# Substitutions in a minibinder against a DUF551 protein

A phenylalanine in a loop was the most distinctive residue of the binding site on the target, a DUF551 domain-containing protein from Caudoviricetes. The structures and binding effects described here all came from computational prediction, and none was measured.

Target sequence: MEYISVKERLPKDNRFRHVMCVDGVNICFYEEFGQVWLCREHNSVYNVVSWQELPDEVEVNISM

Starting minibinder, 82 residues: SKAEDERAAEEFLKLISEIAELVEKAESPEAIDILFEINLDLMRIAKDVIKSPVNRKRLRKESAKLRSRLAKKRKALLAAAQ

The two are predicted to dock like this:
Amino acid sequence: MEYISVKERLPKDNRFRHVMCVDGVNICFYEEFGQVWLCREHNSVYNVVSWQELPDEVEVNISM
Amino acid sequence: SKAEDERAAEEFLKLISEIAELVEKAESPEAIDILFEINLDLMRIAKDVIKSPVNRKRLRKESAKLRSRLAKKRKALLAAAQ
């Protein structure tokens, strides 16, 4: 998936994403109210430059 | 209104304080993970409820302190399980 600059826009949900940091790649989510990136271990992830958009979910229409 | 915003902010701050007390009593990393999720839920609600920039900043600071305590306690609990 495409990487998006944090200067362009930020995620609106708490789903984990691959991010590019100054010092390497990480897996974390953005917490909008706190304005902070958090890893699975609950630590802050600093210097996030860009983040990977999640692929669109396939819509499943189940009439029954 | 500003009065409703202030009352709501005080309620969120009180809830954060109560979570902090539970962190000190937590006996497993799993308990910490639950408390972390509760703090996330609170912040998601606060995003939509708290409008005052001053109060948003207050809550952001206290939530960050709580997250630091959560992470530190989780690490300590994992180390103790060795």

The binder faced the target with its second and third helices. Side chains from both gathered around the target's Phe33, while others reached the strand residues Phe29 and Leu38 and the loop residue His42. Each variant carried one substitution and was compared with the reference, the best design up to that point.

## R56T

Arg56, in binder helix 3, lay against the target's Phe33. Replacing it with threonine left predicted affinity about the same, and the starting design remained the reference. Thr56 also touched the ring, suggesting that this contact needed neither arginine's length nor its charge.

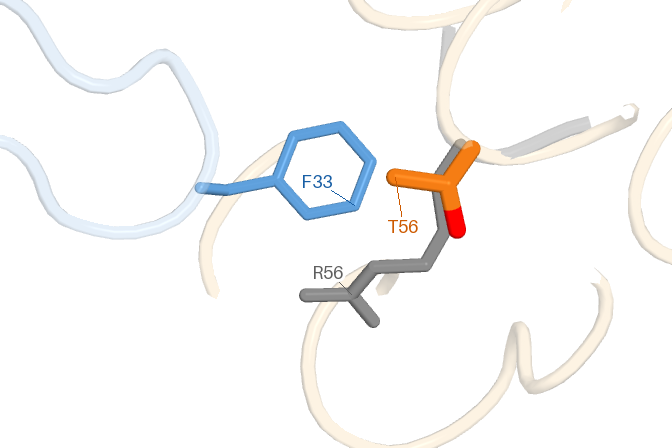
R56T beside the target's Phe33, with the old side chain in gray, the new one in orange and target residues in blue. Here and below, any dashes link polar atoms that lie close in one sampled model; the text follows the consensus of the predictions, so the two can differ.

## A71Q

Farther along helix 3, Ala71 rested on the target's His42. Predicted affinity was higher with glutamine, and this variant became the reference.

Gln71 hydrogen-bonded to the target's His42 backbone and to Ser44. Elsewhere, binder Arg67 gained contact with target Val36, binder Asp33 lost its hydrogen bond to His42, and binder Phe36 left target Phe29 and Leu38. An amide able to reach the loop's polar groups probably outweighed those losses.

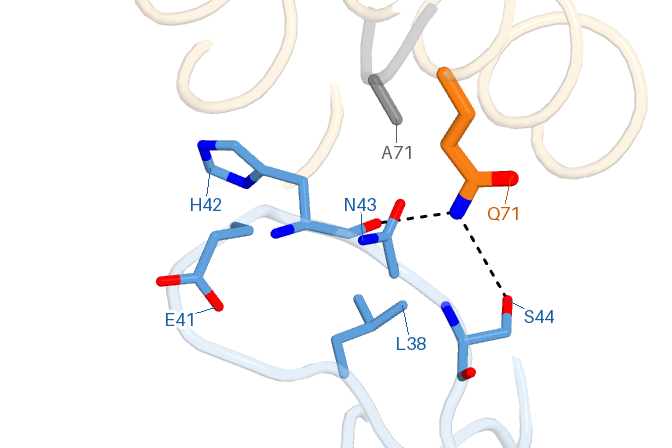
A71Q with the target's Leu38 and Glu41 through Ser44.

## A46I

Ala46, a helix 2 residue touching the target's Phe33, was changed to isoleucine. The substitution was expected to enhance affinity and was kept. Ile46 met the same ring, which its larger hydrophobic surface may have covered better. Binder Arg60 also settled against Phe33, and binder Asp33 regained its hydrogen bond to target His42.

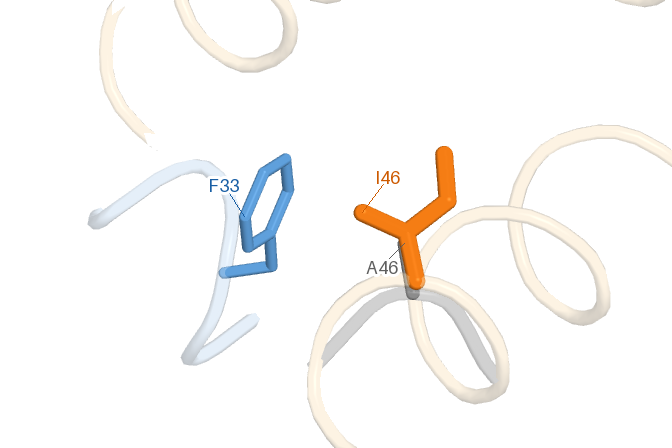
A46I next to the target's Phe33.

## F36N

Asparagine replaced Phe36 of helix 2, which in the reference leaned on the target's His42. By the model, this variant was far less likely to bind, and it was dropped. No reliable bound arrangement emerged, so its contacts could not be described. A small polar amide was probably a poor replacement for a broad aromatic face.

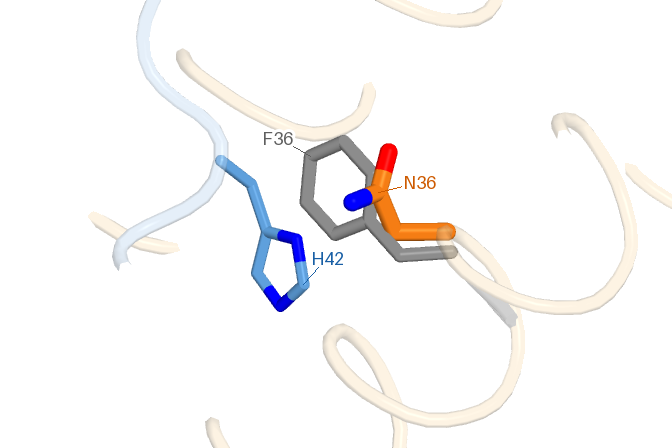
F36N near the target's His42, with the variant superimposed on the reference pose.

## Q71L

The binder's Gln71, hydrogen-bonded to the target's His42 backbone and Ser44, was exchanged for leucine. Predicted affinity was much lower, so glutamine stayed. Leu71 touched His42 but could form neither bond, and binder Asp33 and Arg67 lost their respective contacts with target His42 and Val36. Since leucine and glutamine are similar in size, polarity appeared to matter more here than bulk.

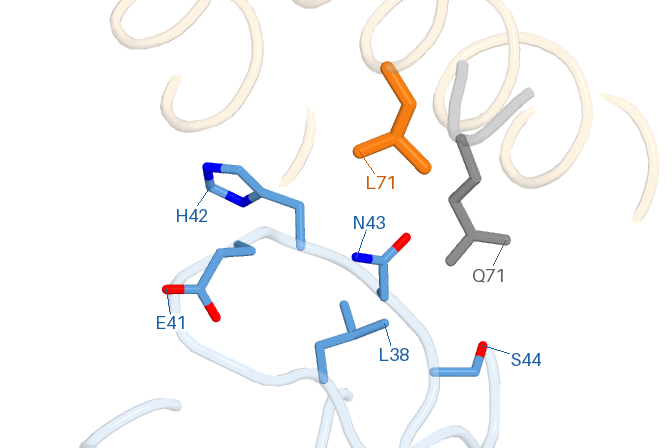
Q71L with the target's Leu38 and Glu41 through Ser44.

## L59F

Leu59 of helix 3, another neighbour of the target's Phe33, became phenylalanine. The modelled interface deteriorated sharply, and leucine was retained. Phe59 still met the ring, but binder Leu40, Met43 and Lys47 no longer packed against target Phe29, Glu31 and Glu32, respectively. The larger, stiffer side chain may have crowded the site and disturbed the fit of helix 2.

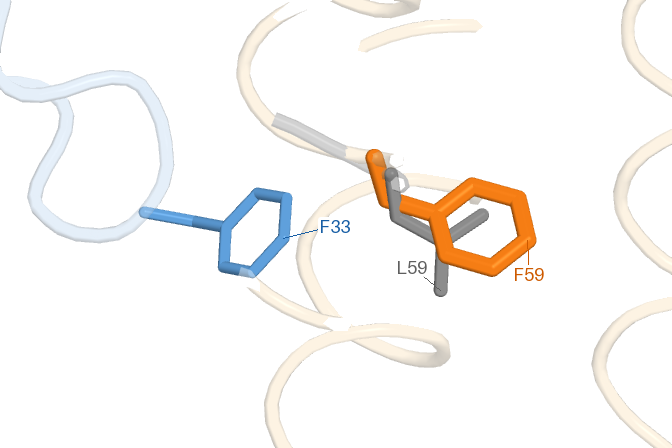
L59F beside the target's Phe33.

## R60L

Arg60 in helix 3 hydrogen-bonded to the backbone of the target's Phe33 and lay against both that residue and Gln35. Leucine in its place was predicted to be very harmful and was not adopted. The variant could not be placed on the target with confidence. A likely cause was the loss of the backbone bond, for which leucine's side chain has no donor.

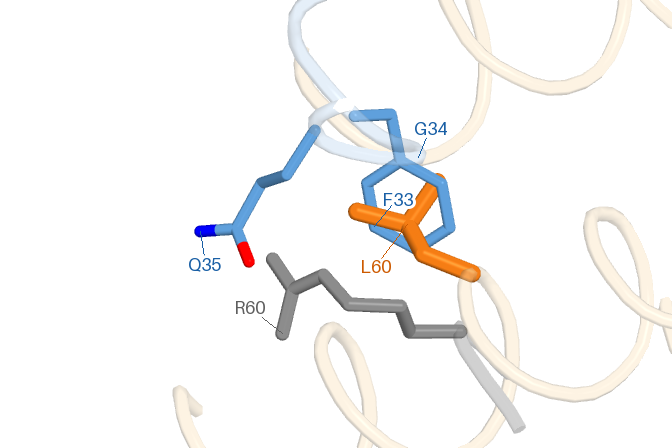
R60L overlaid on the reference pose, with the target's Phe33, Gly34 and Gln35.

## A31G

Glycine replaced the binder's Ala31, a helix 2 residue with no lasting target contact. Predicted affinity was essentially unchanged, and the reference stood. Gly31 likewise had no consistent partner. Glycine tends to destabilize helices, but no such cost was evident in this comparison.

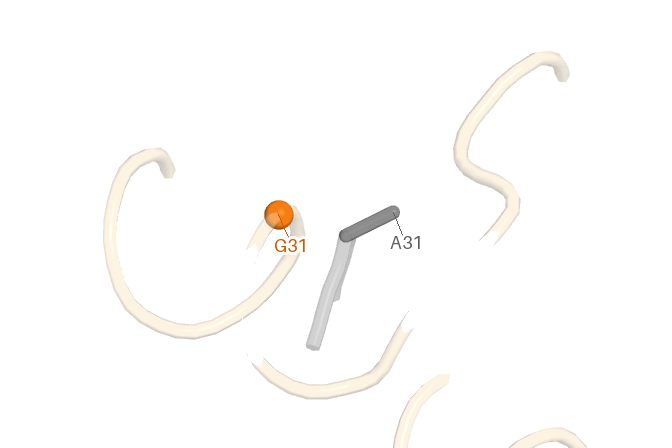
A31G, with no target residue near enough to be shown.

## K47H

Lys47 in helix 2 formed a salt bridge with the target's Glu32 and packed against Glu32 and Phe33. With histidine there, the modelled interface improved, giving a new reference. His47 kept both neighbours and exchanged the salt bridge for a hydrogen bond to Glu32. Its compact ring may have combined packing and polar bonding while giving up less flexibility than lysine.

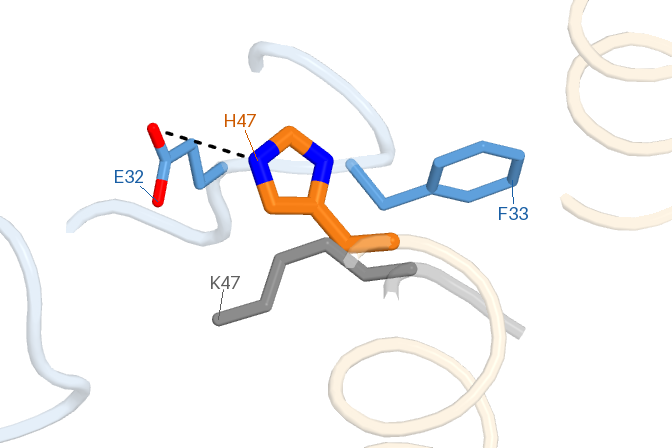
K47H with the target's Glu32 and Phe33.

## R44N

The binder's Arg44, in helix 2, had no persistent contact with the target and was changed to asparagine. The model made this variant more likely to bind, and it was carried forward. Asn44 hydrogen-bonded to Asn14 in a target loop. The shorter side chain apparently held its amide at a suitable distance from this partner.

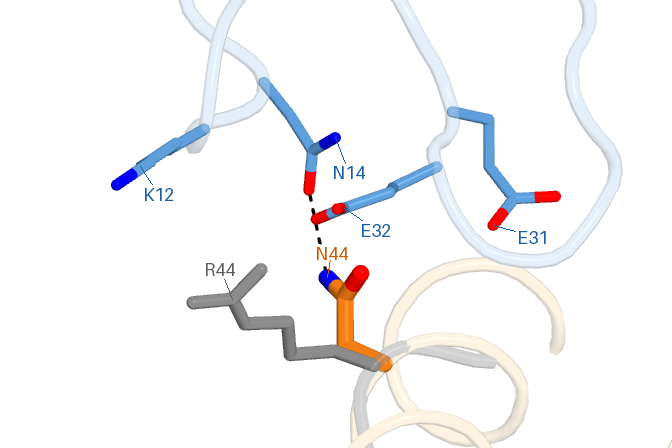
R44N among the target's Lys12, Asn14, Glu31 and Glu32.

## H47N

Asparagine replaced the binder's His47, which hydrogen-bonded to the target's Glu32 and touched Glu32 and Phe33. The change was predicted to be harmless but no advance, so histidine remained. Asn47 reproduced the same contacts, suggesting that a compact hydrogen-bond donor sufficed without an aromatic ring.

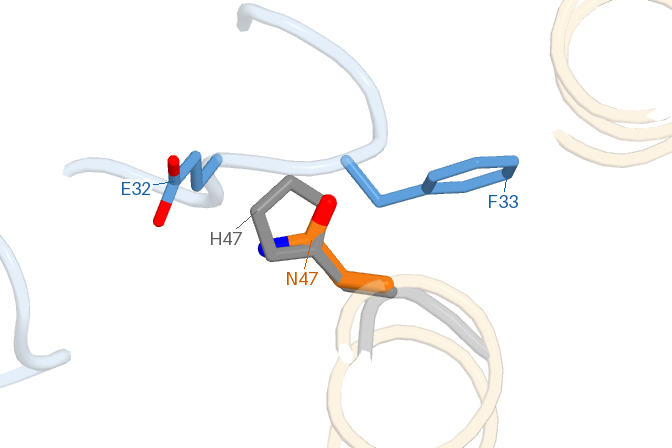
H47N with the target's Glu32 and Phe33.

## M43K

Met43 of helix 2 lay across the target's Glu31 and Phe33. Substituting lysine was expected to reduce affinity greatly, and methionine was kept. Lys43 preserved both contacts and even added a salt bridge to Glu31, so the contacts alone did not explain the result. Stripping water from a charged group near Phe33 may have cost more than the salt bridge returned.

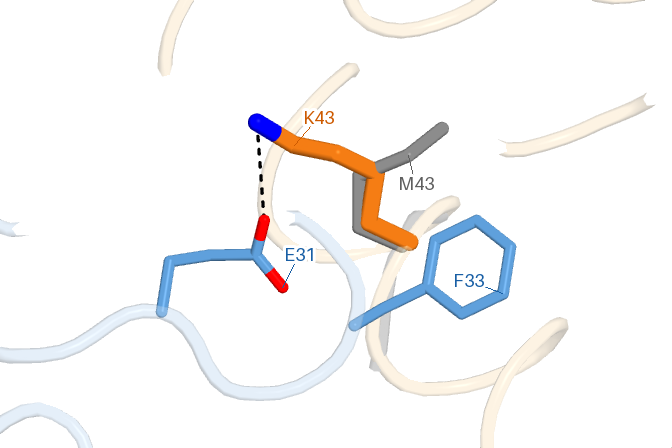
M43K beside the target's Glu31 and Phe33.

## R56K

The binder's Arg56, still against the target's Phe33, was changed to lysine. The predicted effect was neutral, leaving the reference in place. Lys56 maintained the contact, as threonine had, consistent with a position that tolerated different lengths and charges.

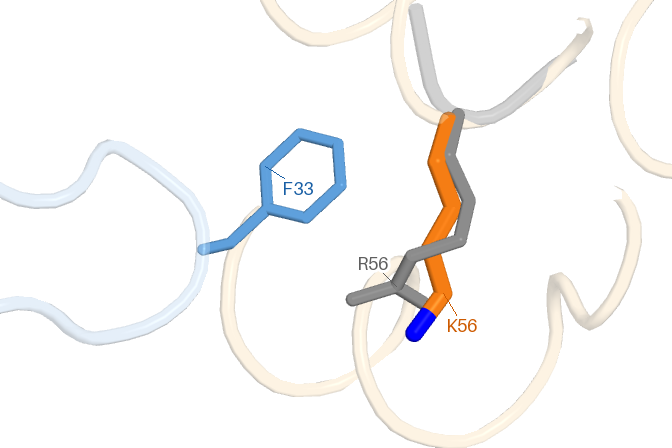
R56K next to the target's Phe33.

## F36S

Serine took the place of binder Phe36, whose ring rested on the target's His42. Predicted affinity was far lower, and the variant was set aside. Ser36 made no stable contact, the binder shifted, and its Asp33 and Arg74 both lost hold of His42. Together with F36N, this suggested that the large ring helped seat this part of the binder.

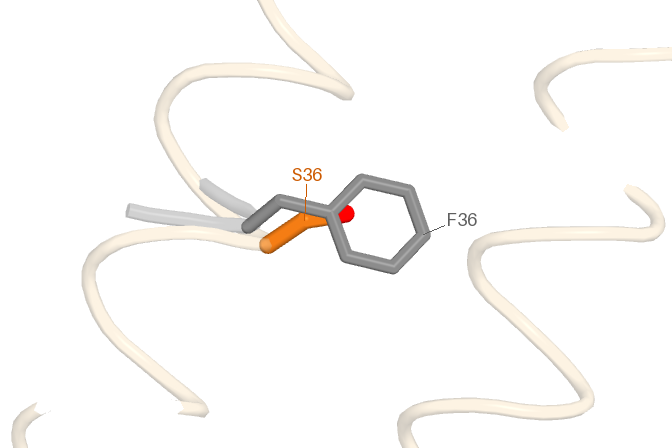
F36S with the reference binder superimposed on the new pose and no target residue near enough to be shown.

## D33W

The binder's Asp33, in helix 2, hydrogen-bonded to the target's His42. Tryptophan at this position made binding much less likely, by the model, so aspartate stayed. The prediction gave no dependable pose. Loss of the carboxylate, crowding by the bulky indole, or both could have been responsible.

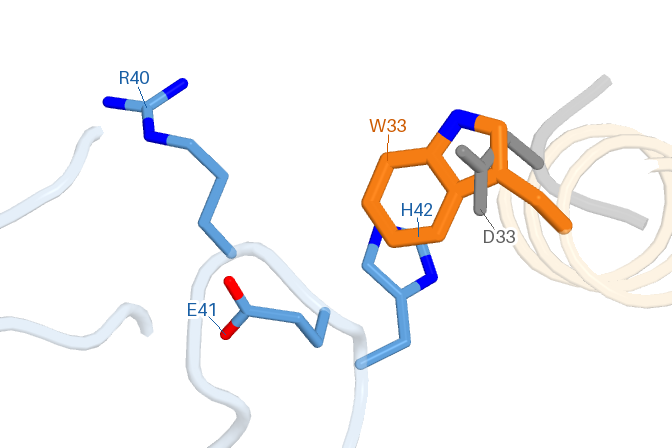
D33W with the target's Arg40, Glu41 and His42.

## R74Y

Arg74 of helix 3, in contact with the target's His42, became tyrosine. Predicted affinity hardly changed, and arginine was retained. Tyr74 also lay on His42, while target Glu31 gained packing from binder Leu40 and a salt bridge with binder Arg67. The contacts did not explain why these additions brought no net benefit.

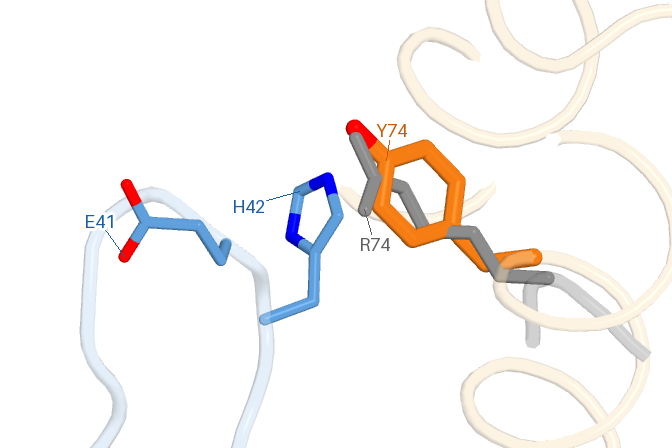
R74Y near the target's Glu41 and His42.

## The final design: R44N, A46I, K47H and A71Q

The best design combined these four substitutions. Its predicted affinity was far higher than that of the starting design, and its interface was modelled with confidence.

Final sequence: SKAEDERAAEEFLKLISEIAELVEKAESPEAIDILFEINLDLMNIIHDVIKSPVNRKRLRKESAKLRSRLQKKRKALLAAAQ

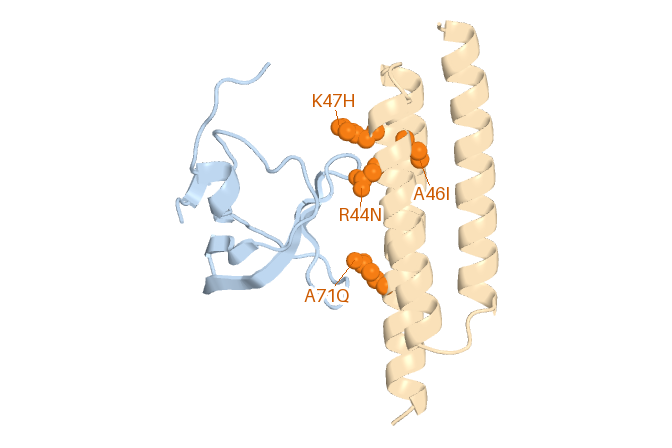
The whole final complex, with the target in pale blue, the binder in pale orange and the side chains that differ from the start as orange spheres.

## What the target wanted from a binder

Around the target's Phe33, the predictions favored aliphatic or sulfur-containing hydrophobic side chains: binder Met43, Ile46 and Leu59. Arg60 of the binder added a hydrogen bond to the loop backbone, and a compact donor at position 47, histidine or asparagine, suited target Glu32. Binder Asn44 extended the interface to target Asn14, and binder Leu40, which was never varied, covered Asn14 and Phe29.

Around the target's His42, they favored an aromatic ring at binder position 36, a small acceptor such as aspartate at 33, and glutamine at 71 to reach the loop backbone and target Ser44. Binder positions 31, 56 and 74 tolerated the substitutions tried.

The changes to avoid in the binder, according to the predictions, were a positive charge at 43, aromatic bulk at 33 or 59, a small polar residue at 36, and a hydrophobic replacement for the hydrogen-bonding side chain at 60 or 71.